Designing a small binder against a RidA family protein

An exposed β-strand beside a helix poses a double chemical problem: the strand offers backbone groups that need hydrogen-bond partners, while the helix offers a mixture of small nonpolar side chains and charges. That is the site presented by this target, a RidA family protein from Actinomycetes, to an 86-residue minibinder.

Target sequence: MDLVRQLISSGSPLEPQIGFSRAIRKGAHIAVAGTAPIGDDGMTVGQGDVYAQIVRCLDIAEAALTAAGASLGDVVRTRIMLTDVTRWKDAARAHGERFASVRPACTFVEVSRFIDPDWLVEVELDAIVD

Starting binder: RTIREVEVEFSAEPGDRPTFTARIPPEELRGATQVILRLRRKSDGLIESHPFLIDNEELRERNTATARSQGGGSASAYETAVLVVR

The two are predicted to dock like this:
């Protein structure tokens, strides 16, 4: 029985250089890397707005899950990282709108900073298909 | 999700990983949320999926999606497919 191994790419040239992917599927398990709220032009979507930034992160993560043959309904773990955890309610609102019926294991945690100071949040997910 | 047969062009500079460009018929992009260019390496079956959200500038302006393979080898080492998600 051969397990399918699939890499999902963001197109960044850093992926092969550093050795990472937007997401990876191995068999039933999909891991989505820490996802920042980046628009197609490389600029931050939702400047100053935690809710809007989480929505963008989830849109990107959902696209990666779809590319891997899964959906948000397959998500078992979410991790919401914020630079200011006191703003968790806006993040929780965006999360709840997407995951109300899925109810994955969820963590909110404060981190010191992200690579880009405009990013207020990053999101990472795990999914299991079947 | 319906996949139309789509021509995929490739290019490679000597020493570089190949790039693959799919041209998507404009009618297929209506109502789409993303396009996925999928590369499957023949030697071991590794799948590389390159999603392009519909707000991607290349898709919006030129109806193309361009991906560089993460693995080595020539363009002929890969099978390609294009999926449109609605």

All structures and outcomes here are computer predictions, with no laboratory measurement behind them.

At the start, the binder's fifth strand pairs with the target strand running from R5 to S9, through the backbones of binder I47 and S49. Binder Q34, I36, P51 and L53 lie against the helix that carries target A63, T66 and A67. Each round mutates the working design, the best so far, and is judged against it.

Round 1. What does L46M do near the start of the binder's pairing strand? Prediction: affinity is essentially unchanged. Leucine rests against target R5 and L7, while the more flexible methionine keeps only L7. Touching R5 with this side chain seems dispensable. The working design keeps leucine.

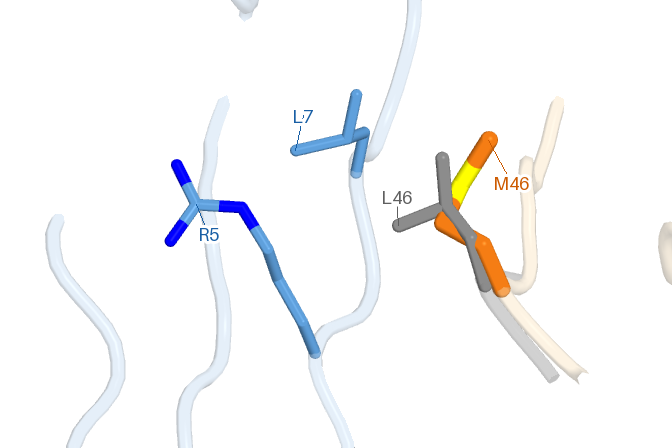
Binder L46M beside target R5 and L7, with the old side chain gray, the new one orange and target residues blue. In every panel, a dashed line is a polar contact in that particular model; only those that persist from model to model count as bonds in the text.

Round 2. How does S49Y, a large aromatic in the middle of that strand, fare? Prediction: it ranks about level. Like serine, tyrosine hydrogen-bonds to target Q6 and pairs its backbone with L7 and S9. It adds contact with Q6, I8 and A67, so there appears to be room here, but filling it earns nothing. Serine stays.

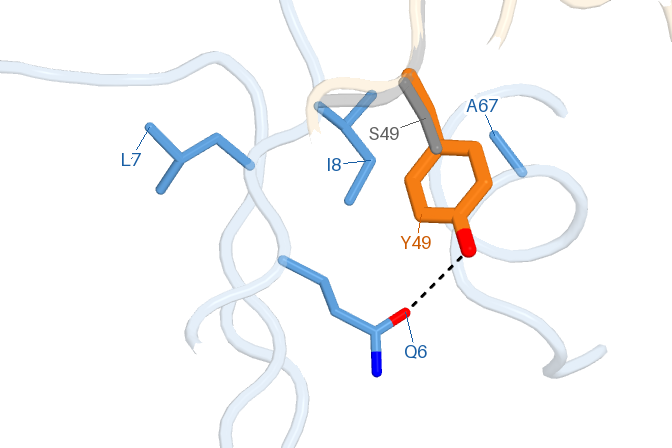
Binder S49Y with target Q6, L7, I8 and A67.

Round 3. What follows from E48P, in the same binder strand? Prediction: the mutation is expected to hurt. Glutamate only grazes target L7, yet with proline the binder cannot be placed reliably. Proline has no backbone NH and restricts the chain's shape, so it probably distorts the strand between the two pairing residues. It is discarded.

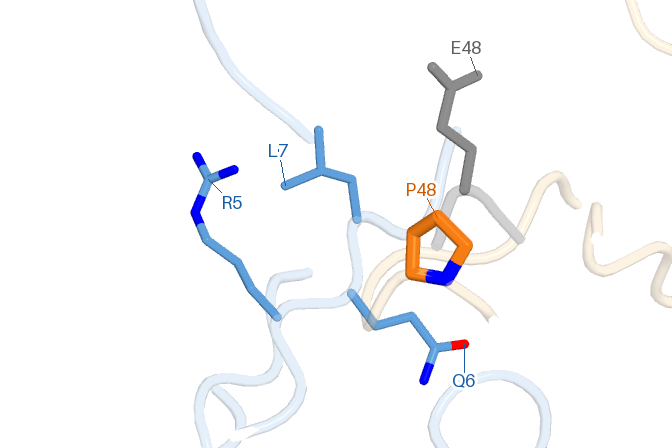
Binder E48P, laid onto the earlier design's pose, with target R5, Q6 and L7.

Round 4. What about L53Q, which turns the far end of the strand polar? Prediction: the design ranks much higher. Leucine sits against target A63, which glutamine hardly reaches. Binder D55 also loses its salt bridge to target R56 and comes near the like-charged target D40. These contacts do not explain the gain. L53Q enters the working design.

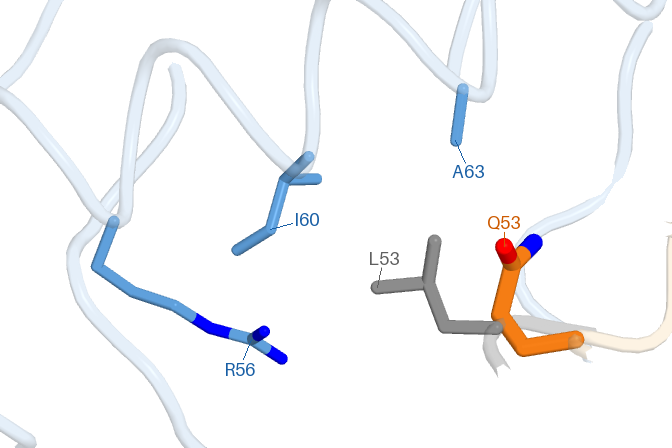
Binder L53Q with target R56, I60 and A63.

Round 5. Does reversing a charge in a binder loop, R30E, matter? Prediction: the effect is computed to be neutral. Neither arginine nor glutamate makes lasting contact with the target, which probably explains the indifference. The mutation is not kept.

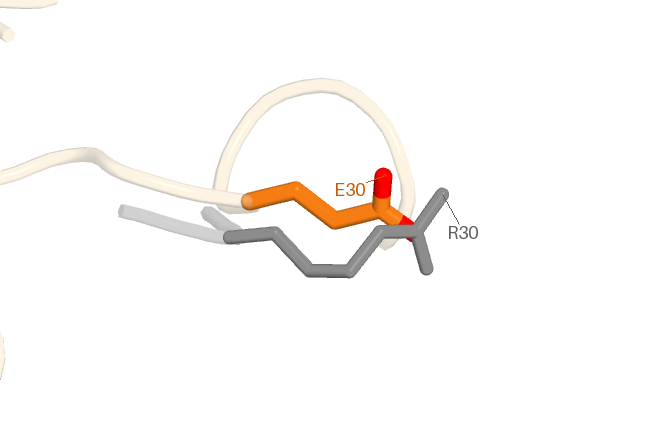
Binder R30E, with no target residue close enough to be drawn.

Round 6. What happens with G45D and P51T together, both in the pairing strand? Prediction: affinity is expected to fall sharply. Glycine lies just within reach of target R5, and proline nestles against I8 and A67. The variant has no dependable placement. Aspartate may strain a backbone suited to glycine, or threonine may suit the nonpolar patch poorly, but the two cannot be separated. Both are dropped.

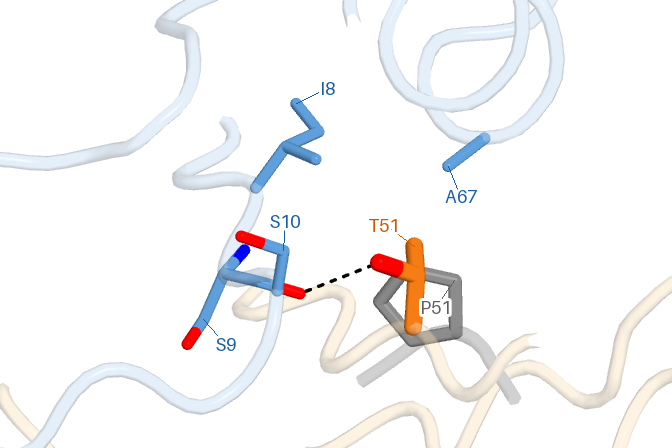
Binder P51T with target I8, S9, S10 and A67.

Round 7. How does Q70R play out in a binder loop? Prediction: it is computed to be strongly unfavorable. In the working design, glutamine hydrogen-bonds to target E15 and leans on P16. Arginine might seem a natural partner for glutamate, but the complex becomes too uncertain to read. Perhaps the longer, charged side chain does not fit where the neutral amide does. Q70 remains.

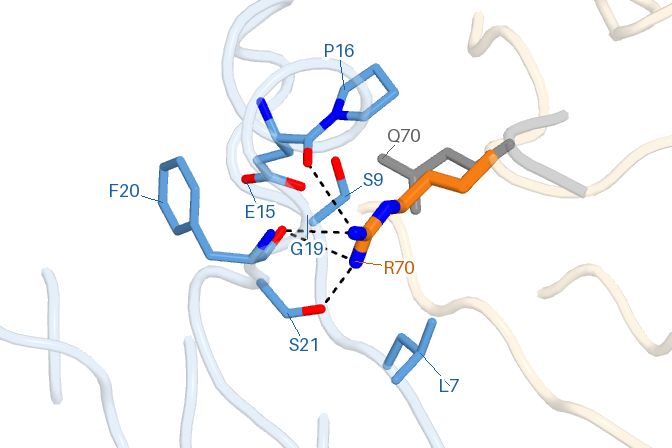
Binder Q70R with target L7, S9, E15, P16 and their neighbors.

Round 8. What comes of I47M, one hydrophobic strand residue for another? Prediction: the design ranks far lower. Isoleucine pairs its backbone with target R5 and L7 and rests its side chain on Q6, whereas methionine yields no trustworthy arrangement. Side chains branched at the β-carbon favor extended strands, so isoleucine may hold this stretch in shape for pairing. It is retained.

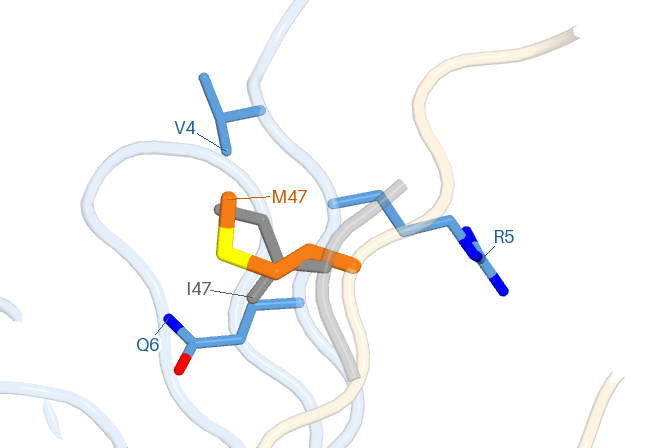
Binder I47M with target V4, R5 and Q6.

Round 9. And if I47L and S49L place leucine at both of these strand positions? Prediction: the pair is expected to hurt badly. Binder L47 keeps the backbone bond to target L7 but loses the one to R5. Binder L49 stays paired and touches I8, but cannot hydrogen-bond to Q6 as serine and tyrosine do. Either loss could matter, and the first fits the idea that position 47 needs β-branching. Neither mutation is adopted.

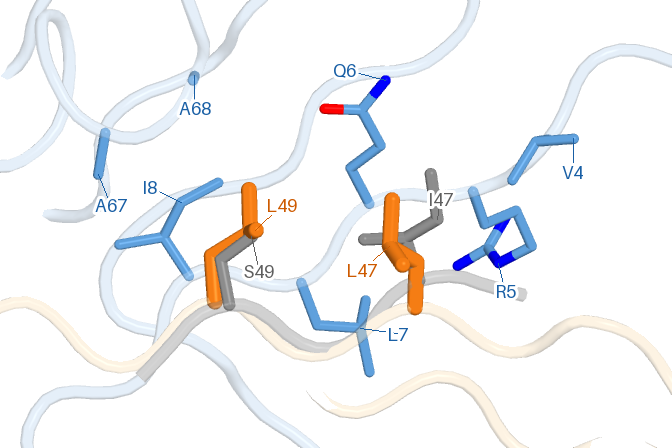
Binder I47L and S49L with target V4 to I8, A67 and A68.

Round 10. What is the effect of L46Y in the strand with D55H in the following loop? Prediction: the combination ranks lower. Tyrosine touches target L7 but no longer R5. Histidine replaces an aspartate close to the like-charged target D40 and hydrogen-bonds to it, which looks attractive. Since methionine gave up R5 harmlessly in round 1, the contacts leave the decline unexplained. The working design stands.

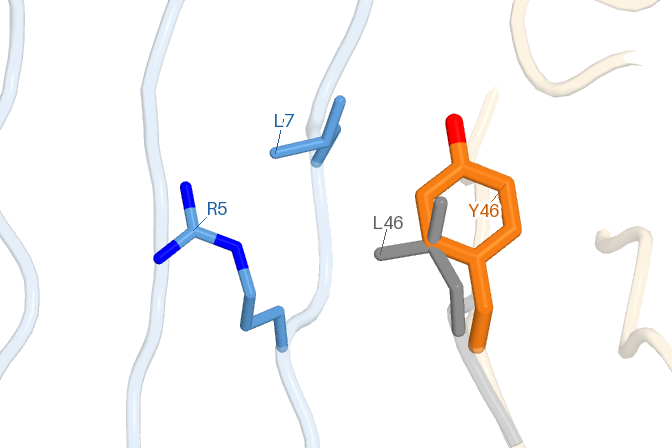
Binder L46Y with target R5 and L7.

Round 11. Where do Q34I, in the binder's fourth strand, and L46N lead? Prediction: computed affinity decreases steeply. Isoleucine settles against target A63 and T66, which glutamine only brushes in this design. Asparagine hydrogen-bonds to the backbone of target R5 but gives up L7, which leucine, methionine and tyrosine all touch. Losing that nonpolar contact is a plausible cause, though Q34I may share the blame. Both are set aside.

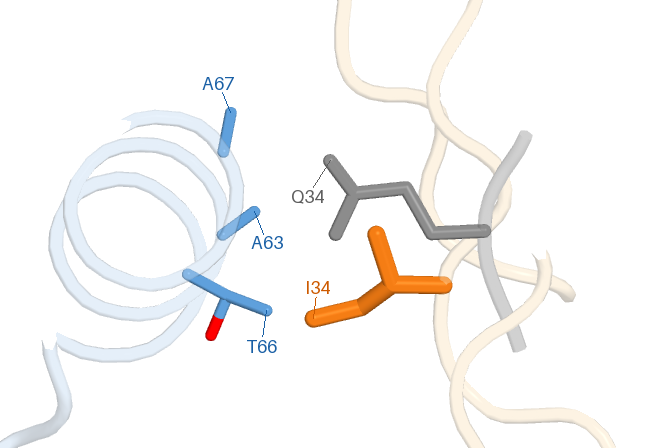
Binder Q34I with target A63, T66 and A67.

Round 12. How do P51F in the strand and N56R in the loop fare together? Prediction: they are computed to be favorable. Proline touches target I8 and A67, while phenylalanine also reaches S9, S10, R22, A63 and A64, spanning strand and helix. Its backbone, which now has an NH, hydrogen-bonds to S9. Binder N56 has no steady partner, and its arginine replacement only skims target S10 and D40. Phenylalanine is thus the likelier source of the gain, though this round does not isolate it. Both are carried forward.

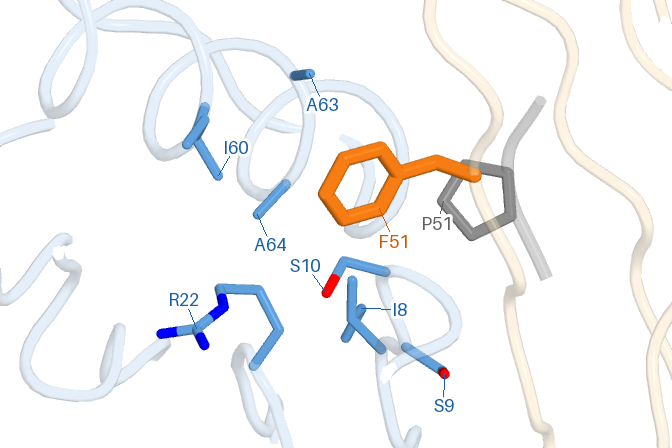
Binder P51F with target I8, S9, S10, R22, I60, A63 and A64.

Round 13. What happens when Q53L restores the original leucine, alongside E57Q in the binder's helix? Prediction: expected affinity increases. Binder Q53 by now hydrogen-bonds to target R56 and touches A63. Leucine keeps only A63, and binder D55 regains its salt bridge to target R56. Binder E57 has no steady contact, whereas Q57 makes a backbone hydrogen bond to target D40. Removing a negative charge near that aspartate may help, but the credit cannot be divided. Given round 4, the preference at position 53 may depend on its surroundings. Both join the working design.

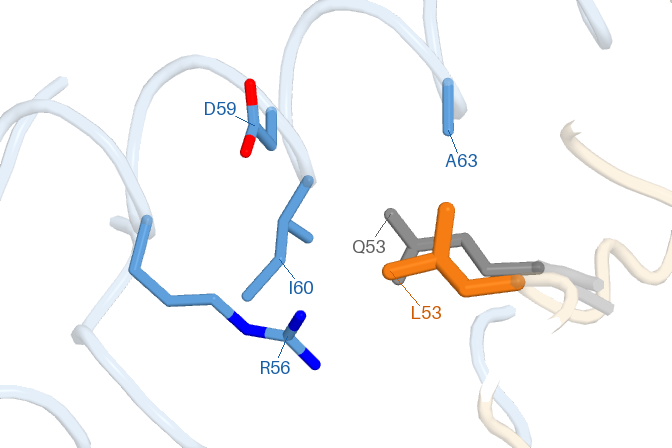
Binder Q53L with target R56, D59, I60 and A63.

Round 14. What do V8A, in a binder loop, and F51P do together? Prediction: the design ranks much lower. Binder V8 has no regular target partner, while F51 fills the space between the target's strand and helix, now reaching I60 too. The variant cannot be positioned with confidence. Earlier designs manage with proline, so losing the ring may be only part of the cause, and V8A could disturb the binder's own fold. Neither is kept.

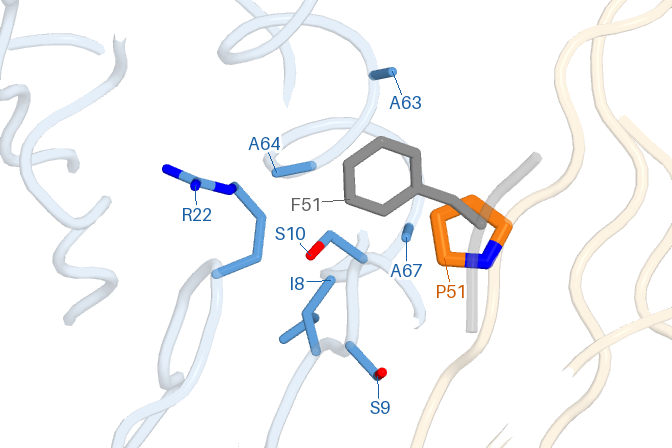
Binder F51P with target I8, S9, S10, R22, A63, A64 and A67.

Round 15. What of F51L in the strand combined with D55Y in the loop? Prediction: the pair is computed to be highly unfavorable. No reliable complex emerges. Leucine is smaller than the ring that spans target I8 and the helix, and tyrosine removes the charge that pairs with target R56, although it also ends the like-charge approach to D40. Either mutation could be responsible, and both are rejected.

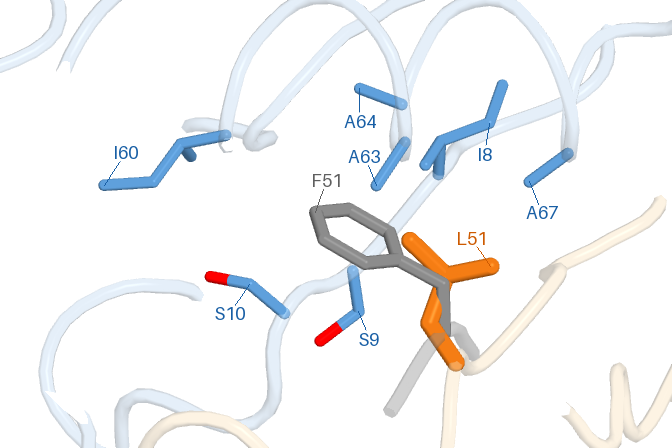
Binder F51L with target I8, S9, S10, I60, A63, A64 and A67.

Round 16. How do R38W and H50L, on neighboring binder strands, turn out? Prediction: together they are expected to hurt. Arginine hydrogen-bonds to the backbone of target A67, while tryptophan loses that bond and merely brushes Q6. Leucine keeps histidine's contact with target S9 and adds S10. The lost hydrogen bond is a reasonable suspect, though neither mutation is tested alone. The working design is unchanged.

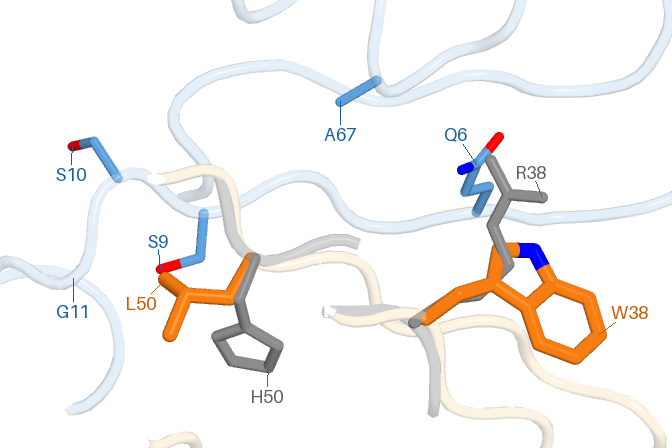
Binder R38W and H50L with target Q6, S9, S10, G11 and A67.

Round 17. What does F51V do by itself? Prediction: computed affinity decreases. Valine keeps the backbone hydrogen bond to target S9 but loses phenylalanine's side-chain contacts with both strand and helix. This single mutation suggests that the large ring contributes something that backbone pairing alone does not. Phenylalanine stays.

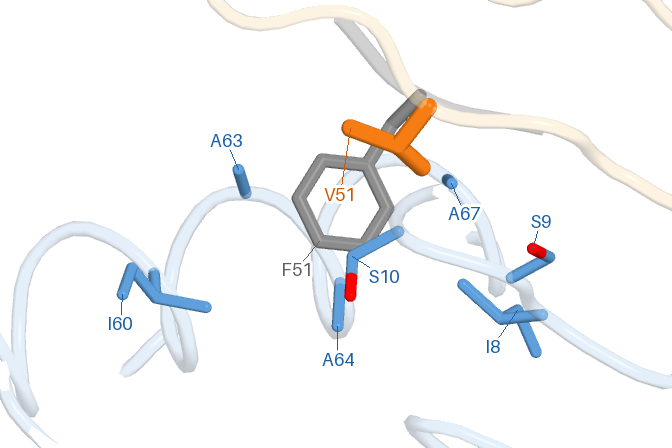
Binder F51V with target I8, S9, S10, I60, A63, A64 and A67.

The best design overall comes from round 13. It differs from the start by P51F, N56R and E57Q, ranks far higher, and has a confidently predicted interface.

Final binder: RTIREVEVEFSAEPGDRPTFTARIPPEELRGATQVILRLRRKSDGLIESHFFLIDRQELRERNTATARSQGGGSASAYETAVLVVR

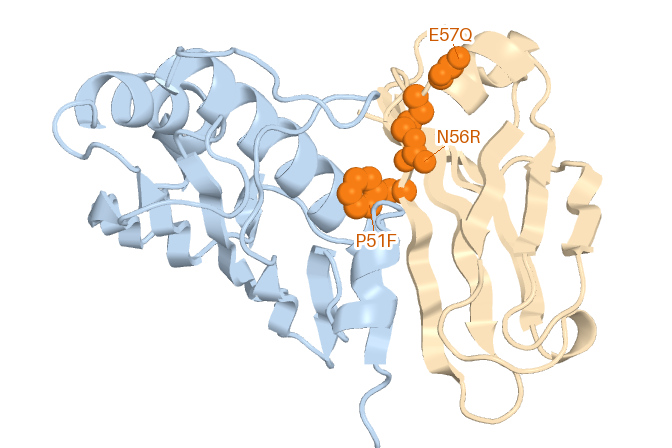
The whole final complex, with the target pale blue, the binder pale orange and the side chains that differ from the start as orange spheres.

So what does this target want? The predictions favor a regular binder strand paired with target R5, L7 and S9 through positions 47, 49 and 51. They favor β-branched isoleucine at 47, a side chain able to hydrogen-bond to target Q6 at 49, and leucine or methionine at 46 to cover target L7. At 51 they favor a large aromatic, phenylalanine, lying between target I8 and the helix face formed by I60, A63, A64 and A67.

Around this core, the preferred design has binder Q70 bonded to target S9 and E15, binder R38 bonded to the backbone of target A67, and binder Q34 and I36 against the helix. Binder D55 pairs with target R56, and a neutral Q57 sits by target D40. Support for these positions other than 70 is weaker, since none is mutated alone, and position 53 shows no fixed preference.

The predictions argue against proline at 48, methionine at 47, arginine at 70 and shrinking the ring at 51. Extra contacts alone, as with tyrosine at 49, need not raise predicted affinity.